The target is an antibiotic biosynthesis monooxygenase from Hyphomicrobiales, and the sequence below may be one domain of it. Its family is named for enzymes that oxidise intermediates in antibiotic synthesis.

Target sequence: MPLKPTETKPADSLYRVDRFVVPEIAREAFLQRLAVIRDFLAKQSGCLFNRIAESHREDGFITIMTIVEWSDRAAMENARTRAKAFYAETGFDPRAFMLEHGIDPEFGLFVDIRPRSAR

The binder is an 80-residue helical minibinder, and the design at the outset reads as follows.

Starting design: SLEELARDLEELRREFESYGMADLMDRKIRRRLISRFGALMQEFKGYAAAGDNGAVRELRARFEKLKAAMSKVFDEIDNN

The two are predicted to dock like this:
Amino acid sequence: MPLKPTETKPADSLYRVDRFVVPEIAREAFLQRLAVIRDFLAKQSGCLFNRIAESHREDGFITIMTIVEWSDRAAMENARTRAKAFYAETGFDPRAFMLEHGIDPEFGLFVDIRPRSAR
Amino acid sequence: SLEELARDLEELRREFESYGMADLMDRKIRRRLISRFGALMQEFKGYAAAGDNGAVRELRARFEKLKAAMSKVFDEIDNN
Repeated sequence: MPLKPTETKPADSLYRVDRFVVPEIAREAFLQRLAVIRDFLAKQSGCLFNRIAESHREDGFITIMTIVEWSDRAAMENARTRAKAFYAETGFDPRAFMLEHGIDPEFGLFVDIRPRSAR
Repeated sequence: SLEELARDLEELRREFESYGMADLMDRKIRRRLISRFGALMQEFKGYAAAGDNGAVRELRARFEKLKAAMSKVFDEIDNN
């Protein structure tokens, strides 16, 4: 997805970058859950970029990364609130799911930094 | 019984979740404990779905060993 022109870019973007170490046997089940959440988040106001990626390991696990770009903190917080309601309505408990499948999450939040040329 | 083990597994999950979400637990130790818990839970679910009570004693023994390992880590966290 191409970057927006600088003159149209809003306040600093926020990036949710989550990494999961996933047993290979749980891969399909976890990806099915991630696809549902990805589609939900893609519909939320302020979601600018949304991807799921995979990297293989040698030990019977895979690493899955999710990255979501939000236009600002308010957009991200509103989406988080709606996602919690969505989980409650569908009876899905993400933490229980991950523990029951042996999935080890690492959550991250980053603020977009636009390094300036040295002067 | 399967029902008792199911309740005990759920209780251990909740306890581990409370410690596993803390920044105090060593990441490598957390990964190993999560992997052991997940494997036990999936095997339990397989036997429970089949109605197979023959494995309950073995599963209980594995649960007790895992609980002991987790409790040792929990005690280390609480004492720091």

All the structures and binding effects described here are computed predictions; none has been measured.

The site on the target is a patch of mixed character. One helix supplies R95, A96, L99, E100 and H101, the loop residues G102 and I103 follow, and a strand continues with D104, P105, E106 and F107. V21, I25 and F61 complete it. The target therefore offers a greasy centre around L99, acids at E100, D104 and E106, and a basic residue at R95.

In the starting model, the binder's helix 3 lies along much of this patch. Its R27, R30 and R31 form salt bridges with the target's D104, its I34 and F37 meet L99, and its K45 pairs with E100. From helix 1, R13, F16 and E17 also touch L99. Each variant below is compared with the template, the best design so far, and replaces it only if it ranks higher.

The first variant carries E58K, K67M and S71A, all on the binder's helix 4, and is predicted to bind far more weakly than the template. None of the three original residues has a steady contact with the target, and the model finds no reliable placement for the variant. The contacts therefore don't explain the drop, and the template stays.

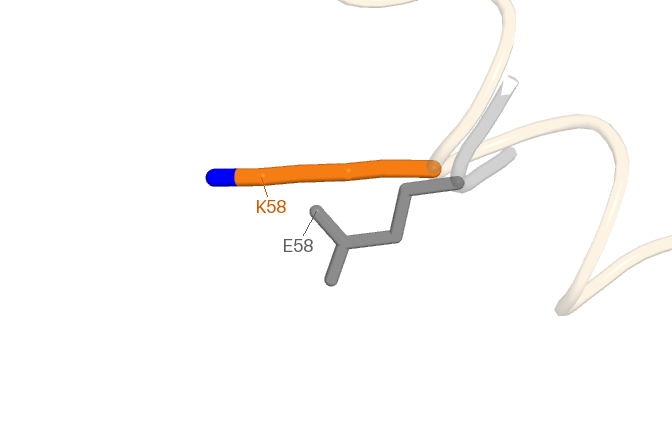
Close-up of E58K, with the old side chain in gray, the new one in orange and target residues in blue, although none is near enough to be drawn here. These views use one predicted model apiece and draw its polar contacts as dashes; the description keeps to bonds found in a majority of the models.

Next come E17K on helix 1 with R30D and K45Y on helix 3, and the predicted effect is strongly negative. In the template, E17 rests on the target's R95 and L99, R30 forms a salt bridge with D104, and K45 forms one with E100. The variant has no dependable pose, so its new contacts can't be read. A likely factor is charge: K17 would face basic R95, and D30 would face acidic D104. The template is unchanged.

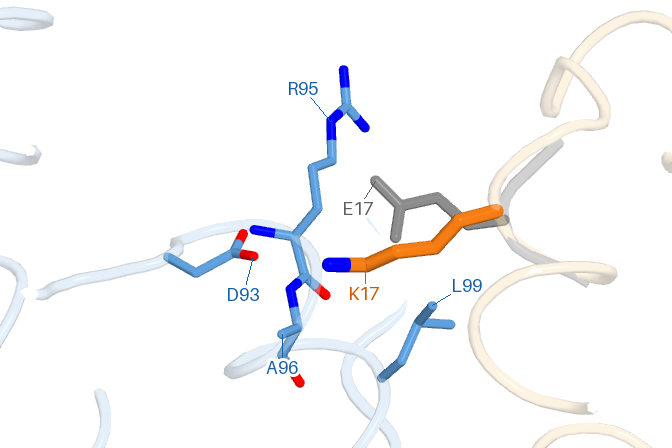
Close-up of E17K, with the variant laid onto the earlier design's pose, beside the target's D93, R95, A96 and L99.

A variant with R13H, R31H and I34V ranks far lower than the template, which is kept. The binder's R13 lies against the target's A96 and L99, R31 touches V21 and pairs with D104 while sitting near the like-charged R57, and I34 covers L99, G102, I103 and D104. With the edits, the model no longer commits to a binding pose. Histidine is a weaker partner for an acid than arginine, which may contribute, but the three edits can't be separated.

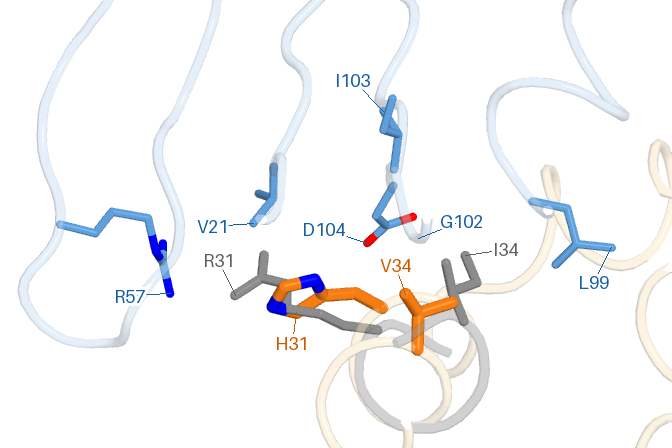
Close-up of I34V and R31H near the target's V21, R57, L99, G102, I103 and D104.

R31K, F37H and K45R, all on helix 3, are expected to hurt binding badly, so the template holds. Here the pose is readable, but it shifts. K31 still touches the target's D104 without the salt bridge and stays near R57. H37 exchanges packing on L99 for a hydrogen bond to that residue's backbone, and R45 keeps the salt bridge with E100 and adds a bond to its backbone. Elsewhere, the binder's R13 loses A96 and L99, while K67 gains them. These mixed gains and losses don't account for so large a drop.

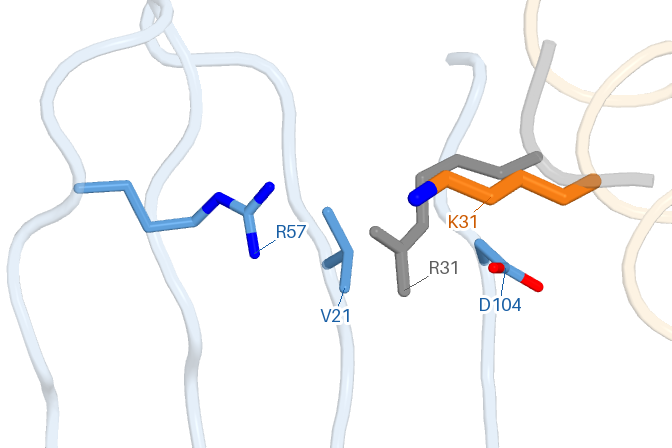
Close-up of R31K near the target's V21, R57 and D104.

The same three positions change again in R31L, F37Y and K45S, and this variant too is predicted to bind far more weakly. It has no trustworthy pose. Neither leucine nor serine carries a charge, so the salt bridges that R31 makes with the target's D104 and K45 makes with E100 are no longer possible, a plausible part of the loss. The template carries on as before.

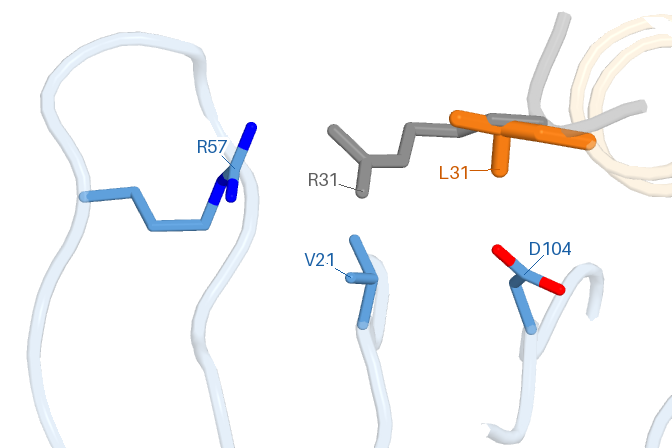
Close-up of R31L near the target's V21, R57 and D104.

N53T in a loop, together with A55P and K67M on helix 4, has a strongly positive predicted effect, and this variant becomes the new template. T53 and A55's replacement, P55, make no steady contact with the target, just like the residues before them. M67, however, packs on the target's A96, L99 and E100, where K67 had no steady contact. The pose shifts as well: M70 and F74 now reach L99, and D75 pairs with R95, while R13 on helix 1 lets go of A96 and L99. A long nonpolar side chain plausibly suits the L99 area better than a charged one. Still, K67M also appears in the first variant, which ranks far lower, so the gain can't be assigned to it alone.

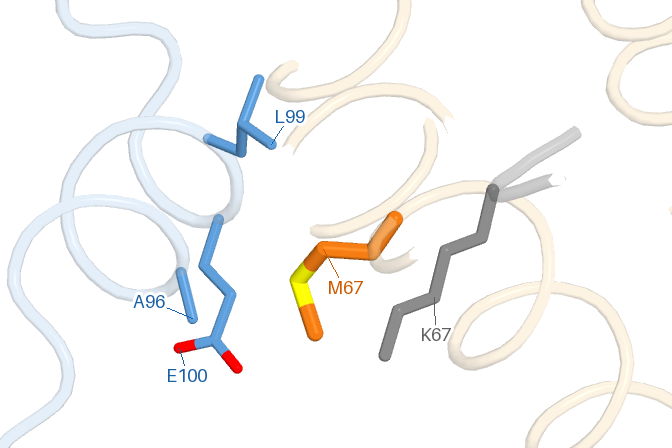
Close-up of K67M, with the old binder laid onto the new pose, beside the target's A96, L99 and E100.

From this new template, M67V, D75Y and N79D together rank far lower, and the template remains. V67 keeps the target's A96 and L99 but loses E100. Y75 gives up its salt bridge with R95 yet gains a broad set of contacts, packing on R95, M98, L99 and P105 and bonding to the backbones of L99 and I103. D79 loses N79's hydrogen bond to R80. In the shifted pose, the binder's D78 also loses its salt bridge with R95. More contact does not bring a better prediction here, perhaps because the acidic partners of R95 are gone.

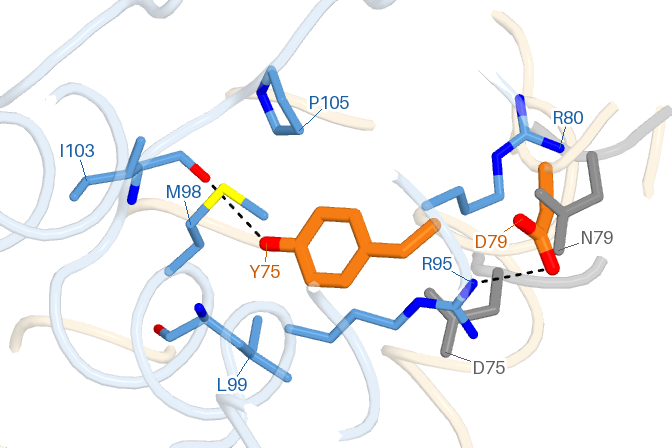
Close-up of D75Y and N79D near the target's R80, R95, M98, L99, I103 and P105.

A variant with R27S, S35N and F37Y on helix 3 is expected to bind much more weakly, leaving the template in place. In the template, R27 forms salt bridges with the target's D104 and E106 and bonds to the backbone of P105; F37 packs on L99, and S35 only grazes F61. The variant yields no reliable pose. Serine is short and neutral, so losing R27's charge near two acids is a reasonable suspect, though not an isolated one.

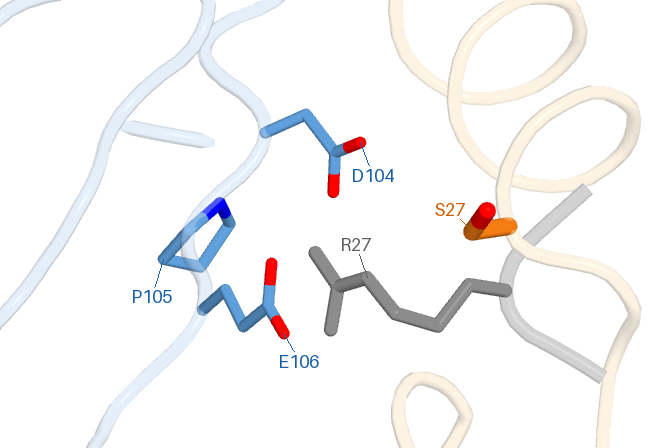
Close-up of R27S near the target's D104, P105 and E106.

R31F and S35A on helix 3, with S71A on helix 4, give a variant that is predicted to bind more tightly, a plain gain rather than a dramatic one, and it becomes the template. F31 gives up R31's salt bridge with the target's D104 but keeps its packing there and on V21, and adds F61. A35 now packs on F61, and A71 settles on R95, where S71 made only marginal contact. Nonpolar side chains probably suit the surface of V21 and F61, but the share of each edit is unknown.

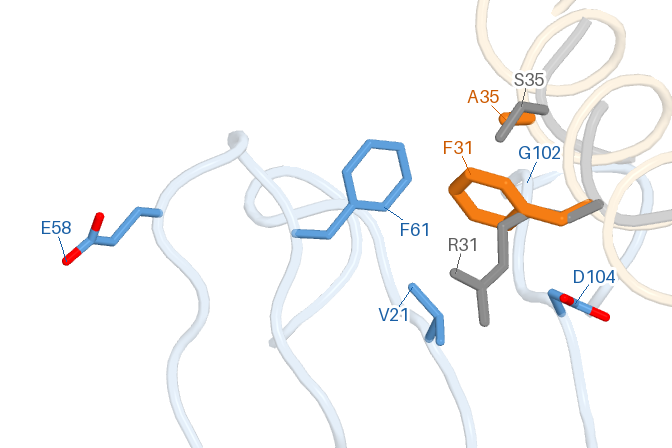
Close-up of R31F and S35A near the target's V21, E58, F61, G102 and D104.

With A35N, F74Q and D78G, the predicted effect is strongly negative, and the template stands. N35 still packs on the target's F61. Q74 loses both F74's packing on L99 and its backbone's hydrogen bond to R95, while G78, having no side chain, can't keep D78's salt bridge with R95. The thinner hold on R95 and L99 is the likeliest reason in view.

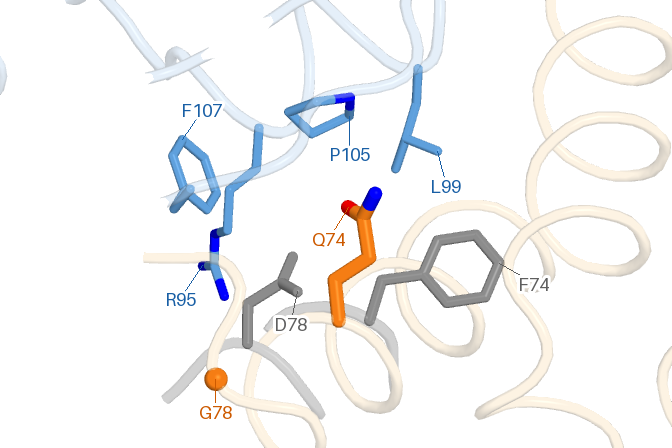
Close-up of F74Q and D78G near the target's R95, L99, P105 and F107.

R27Q, F31E and M67F form a variant that ranks far below the template, which is retained. No stable placement emerges. Q27 lacks the charge with which R27 pairs with the target's D104 and E106, and E31 would put an acid beside D104, where F31 packs. Both changes fit poorly with an acidic strand, whereas the effect of F67 in place of M67, near A96, L99 and E100, can't be told apart.

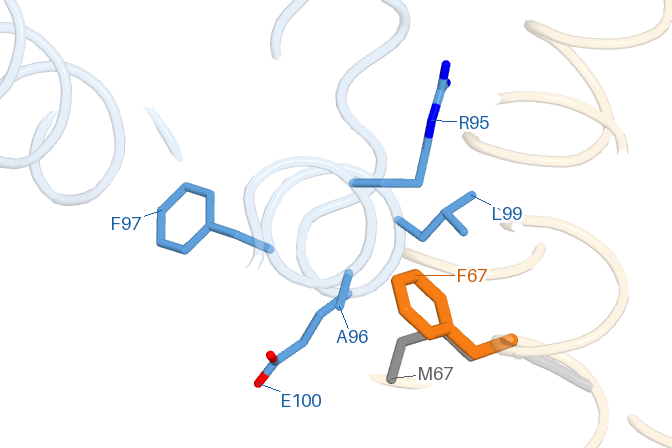
Close-up of M67F, with the variant laid onto the earlier design's pose, beside the target's R95, A96, F97, L99 and E100.

The variant with F31R, M41W and M67R is predicted to bind far more weakly, so nothing is carried forward. R31 still touches the target's V21 but loses F61 and D104, and again lies near like-charged R57. W41 keeps M41's contact with E100. R67 loses every steady contact that M67 makes, and in the shifted pose the binder's K45 loses E100. Placing charge where nonpolar side chains pack is a plausible cause.

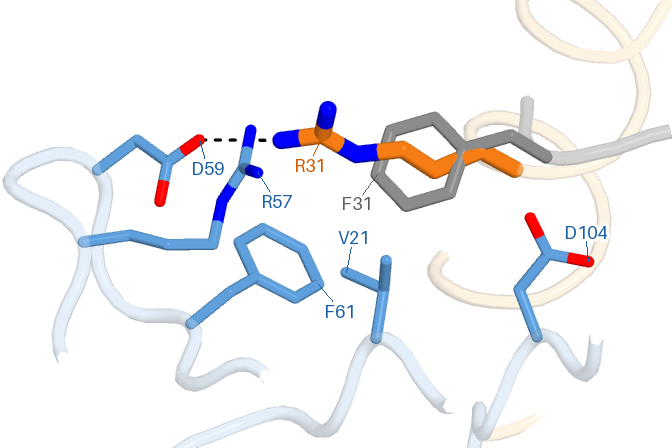
Close-up of F31R near the target's V21, R57, D59, F61 and D104.

F31V, I34K and F37R, three neighbouring edits on helix 3, are expected to hurt severely, and the template stays put. F31 covers the target's V21, F61 and D104, I34 covers G102, I103 and D104, and F37 covers L99. The model offers no dependable pose for the variant. Valine is smaller than phenylalanine, and the other two edits put positive charge in place of nonpolar packing, which probably costs contact with the greasy part of the patch.

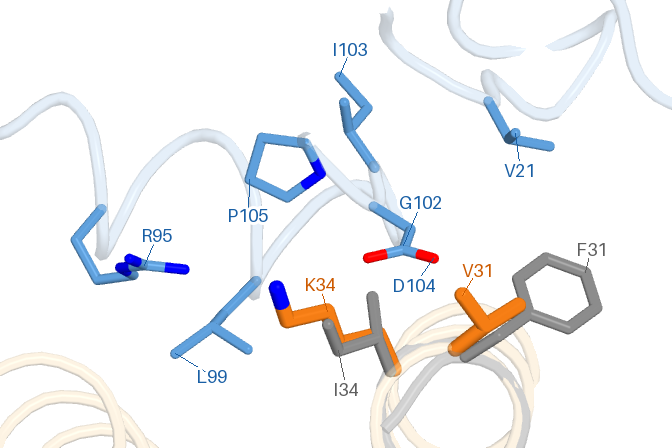
Close-up of I34K and F31V, with the variant laid onto the earlier design's pose, beside the target's V21, R95, L99, G102, I103, D104 and P105.

R27N, M41G and K45E are introduced together, and the variant ranks far lower than the template, which is kept. N27 loses all of R27's contacts with the target's D104, P105 and E106. G41 barely reaches E100, and E45 has no steady contact where K45 pairs with that same residue. An acid facing an acid is unfavourable, and asparagine has no charge to offer, so the loss of ion pairs is a likely contributor.

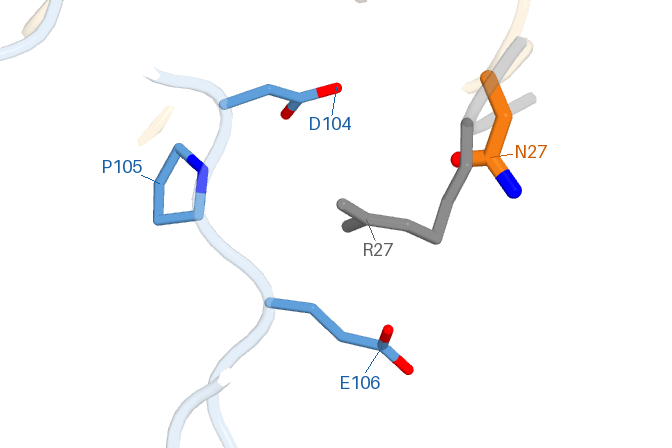
Close-up of R27N near the target's D104, P105 and E106.

For R27K, M67V and M70S, the predicted effect is again strongly negative, and the template is not replaced. K27 keeps its positive charge and its salt bridge with the target's E106, but loses D104 and the backbone of P105. V67 loses E100 while holding A96 and L99, and S70 makes only slight contact with L99, where M70 packs. Positive charge alone may therefore not be enough at position 27, although the smaller side chains on helix 4 could be just as responsible.

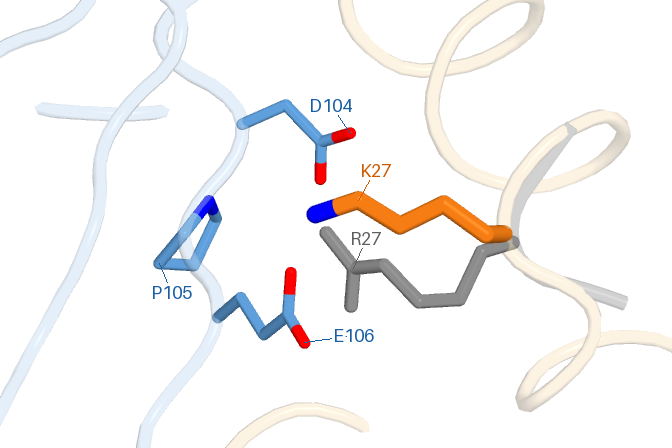
Close-up of R27K near the target's D104, P105 and E106.

K45V, A71S and F74Y make a variant that is predicted to bind far more weakly, and the template remains. V45 has no charge and loses the target's E100 entirely, and S71 touches R95 only lightly. Y74 gains contacts, packing on R95, M98, L99 and P105 and bonding to the backbone of I103, but the binder's M67 lets go of A96 and E100. The new tyrosine contacts evidently don't offset the rest in the prediction; losing the K45 ion pair may weigh against them.

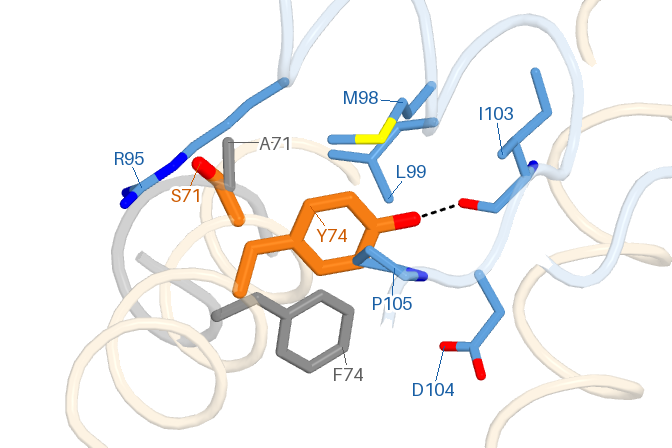
Close-up of F74Y and A71S near the target's R95, M98, L99, I103, D104 and P105.

M41A, M70F and F74L exchange nonpolar residues for other nonpolar residues, yet the variant ranks far lower and the template holds. A41 still packs on the target's E100, F70 on L99, and L74 on both R95 and L99, though the backbone hydrogen bond from position 74 to R95 is gone. Elsewhere, the binder's A35 loses F61, F37 loses L99, and K45 no longer packs on E100. The changes in size may disturb the fit, but the contacts only partly explain such a large effect.

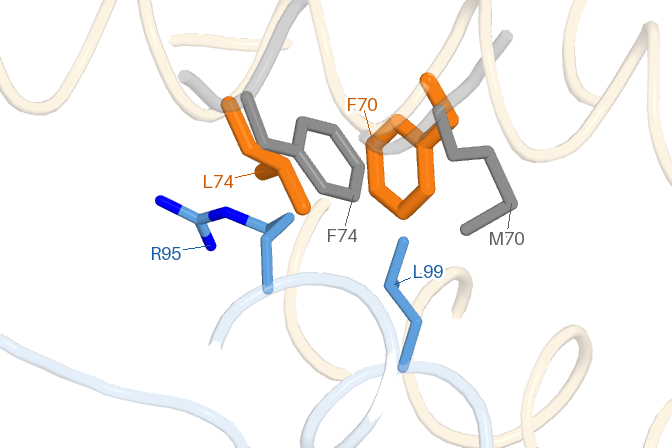
Close-up of F74L and M70F near the target's R95 and L99.

A35K on helix 3, with A71E and N79W on helix 4, is expected to hurt binding strongly, and the template is unchanged. K35 still packs on the target's F61, and W79, like N79, has no steady contact. E71 touches R95 and L99 but brings its negative charge close to the target's D93, a likely penalty. The binder's R27 also loses the backbone of P105, and M67 loses E100.

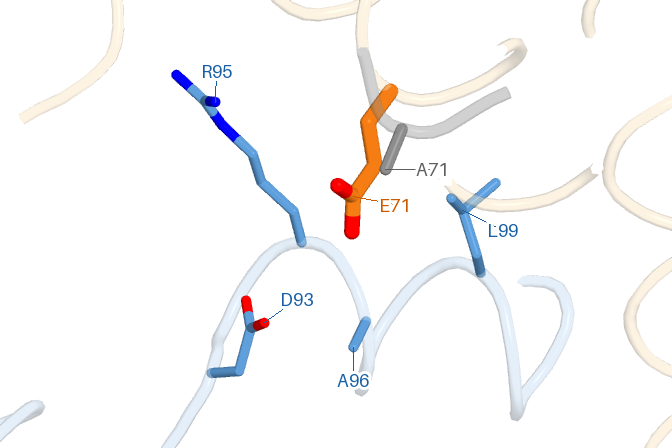
Close-up of A71E near the target's D93, R95, A96 and L99.

The best design overall is thus the template that contains N53T, A55P, K67M, R31F, S35A and S71A. It ranks far higher than the starting design, and its predicted interface is confident.

Best design: SLEELARDLEELRREFESYGMADLMDRKIRFRLIARFGALMQEFKGYAAAGDTGPVRELRARFEKLMAAMAKVFDEIDNN

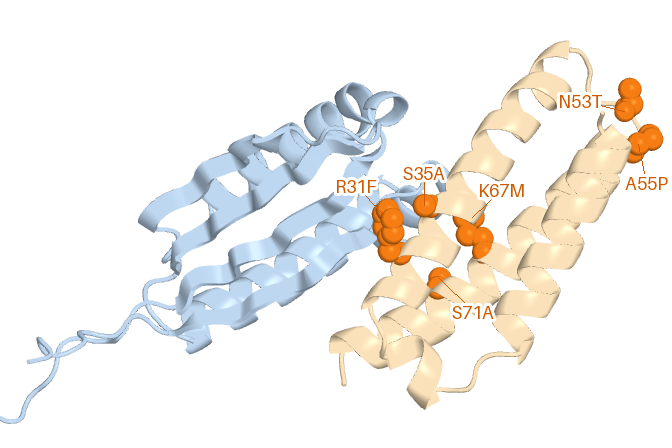
The whole complex, with the target in pale blue, the binder in pale orange and the side chains that differ from the start shown as orange spheres.

For this target, the predictions favor a binder that works through helices 3 and 4. At position 27 they favor arginine, which pairs with the target's D104 and E106; serine, glutamine, asparagine and lysine all sit in variants that rank far lower. Position 45 favors lysine opposite E100, and even arginine, which keeps that ion pair, appears in a losing combination. Near R95, acids at positions 75 and 78 look useful, but an acid at 71, close to D93, does not.

The greasy contacts favor phenylalanine at 31 against V21 and F61, isoleucine at 34 along G102 and I103, and phenylalanine at 37 on L99. Small alanines at 35 and 71 belong to the best design, beside F61 and R95. On helix 4, methionines at 67 and 70 and phenylalanine at 74 gather around L99, and methionine at 41 meets E100. Charge in the middle of this nonpolar surface is best avoided, as are smaller replacements at 67 and 70. Tyrosines at 74 and 75 are a caution: they add contacts without a better prediction. Since every variant combines three edits, these are preferences for whole combinations, not proven effects of single residues.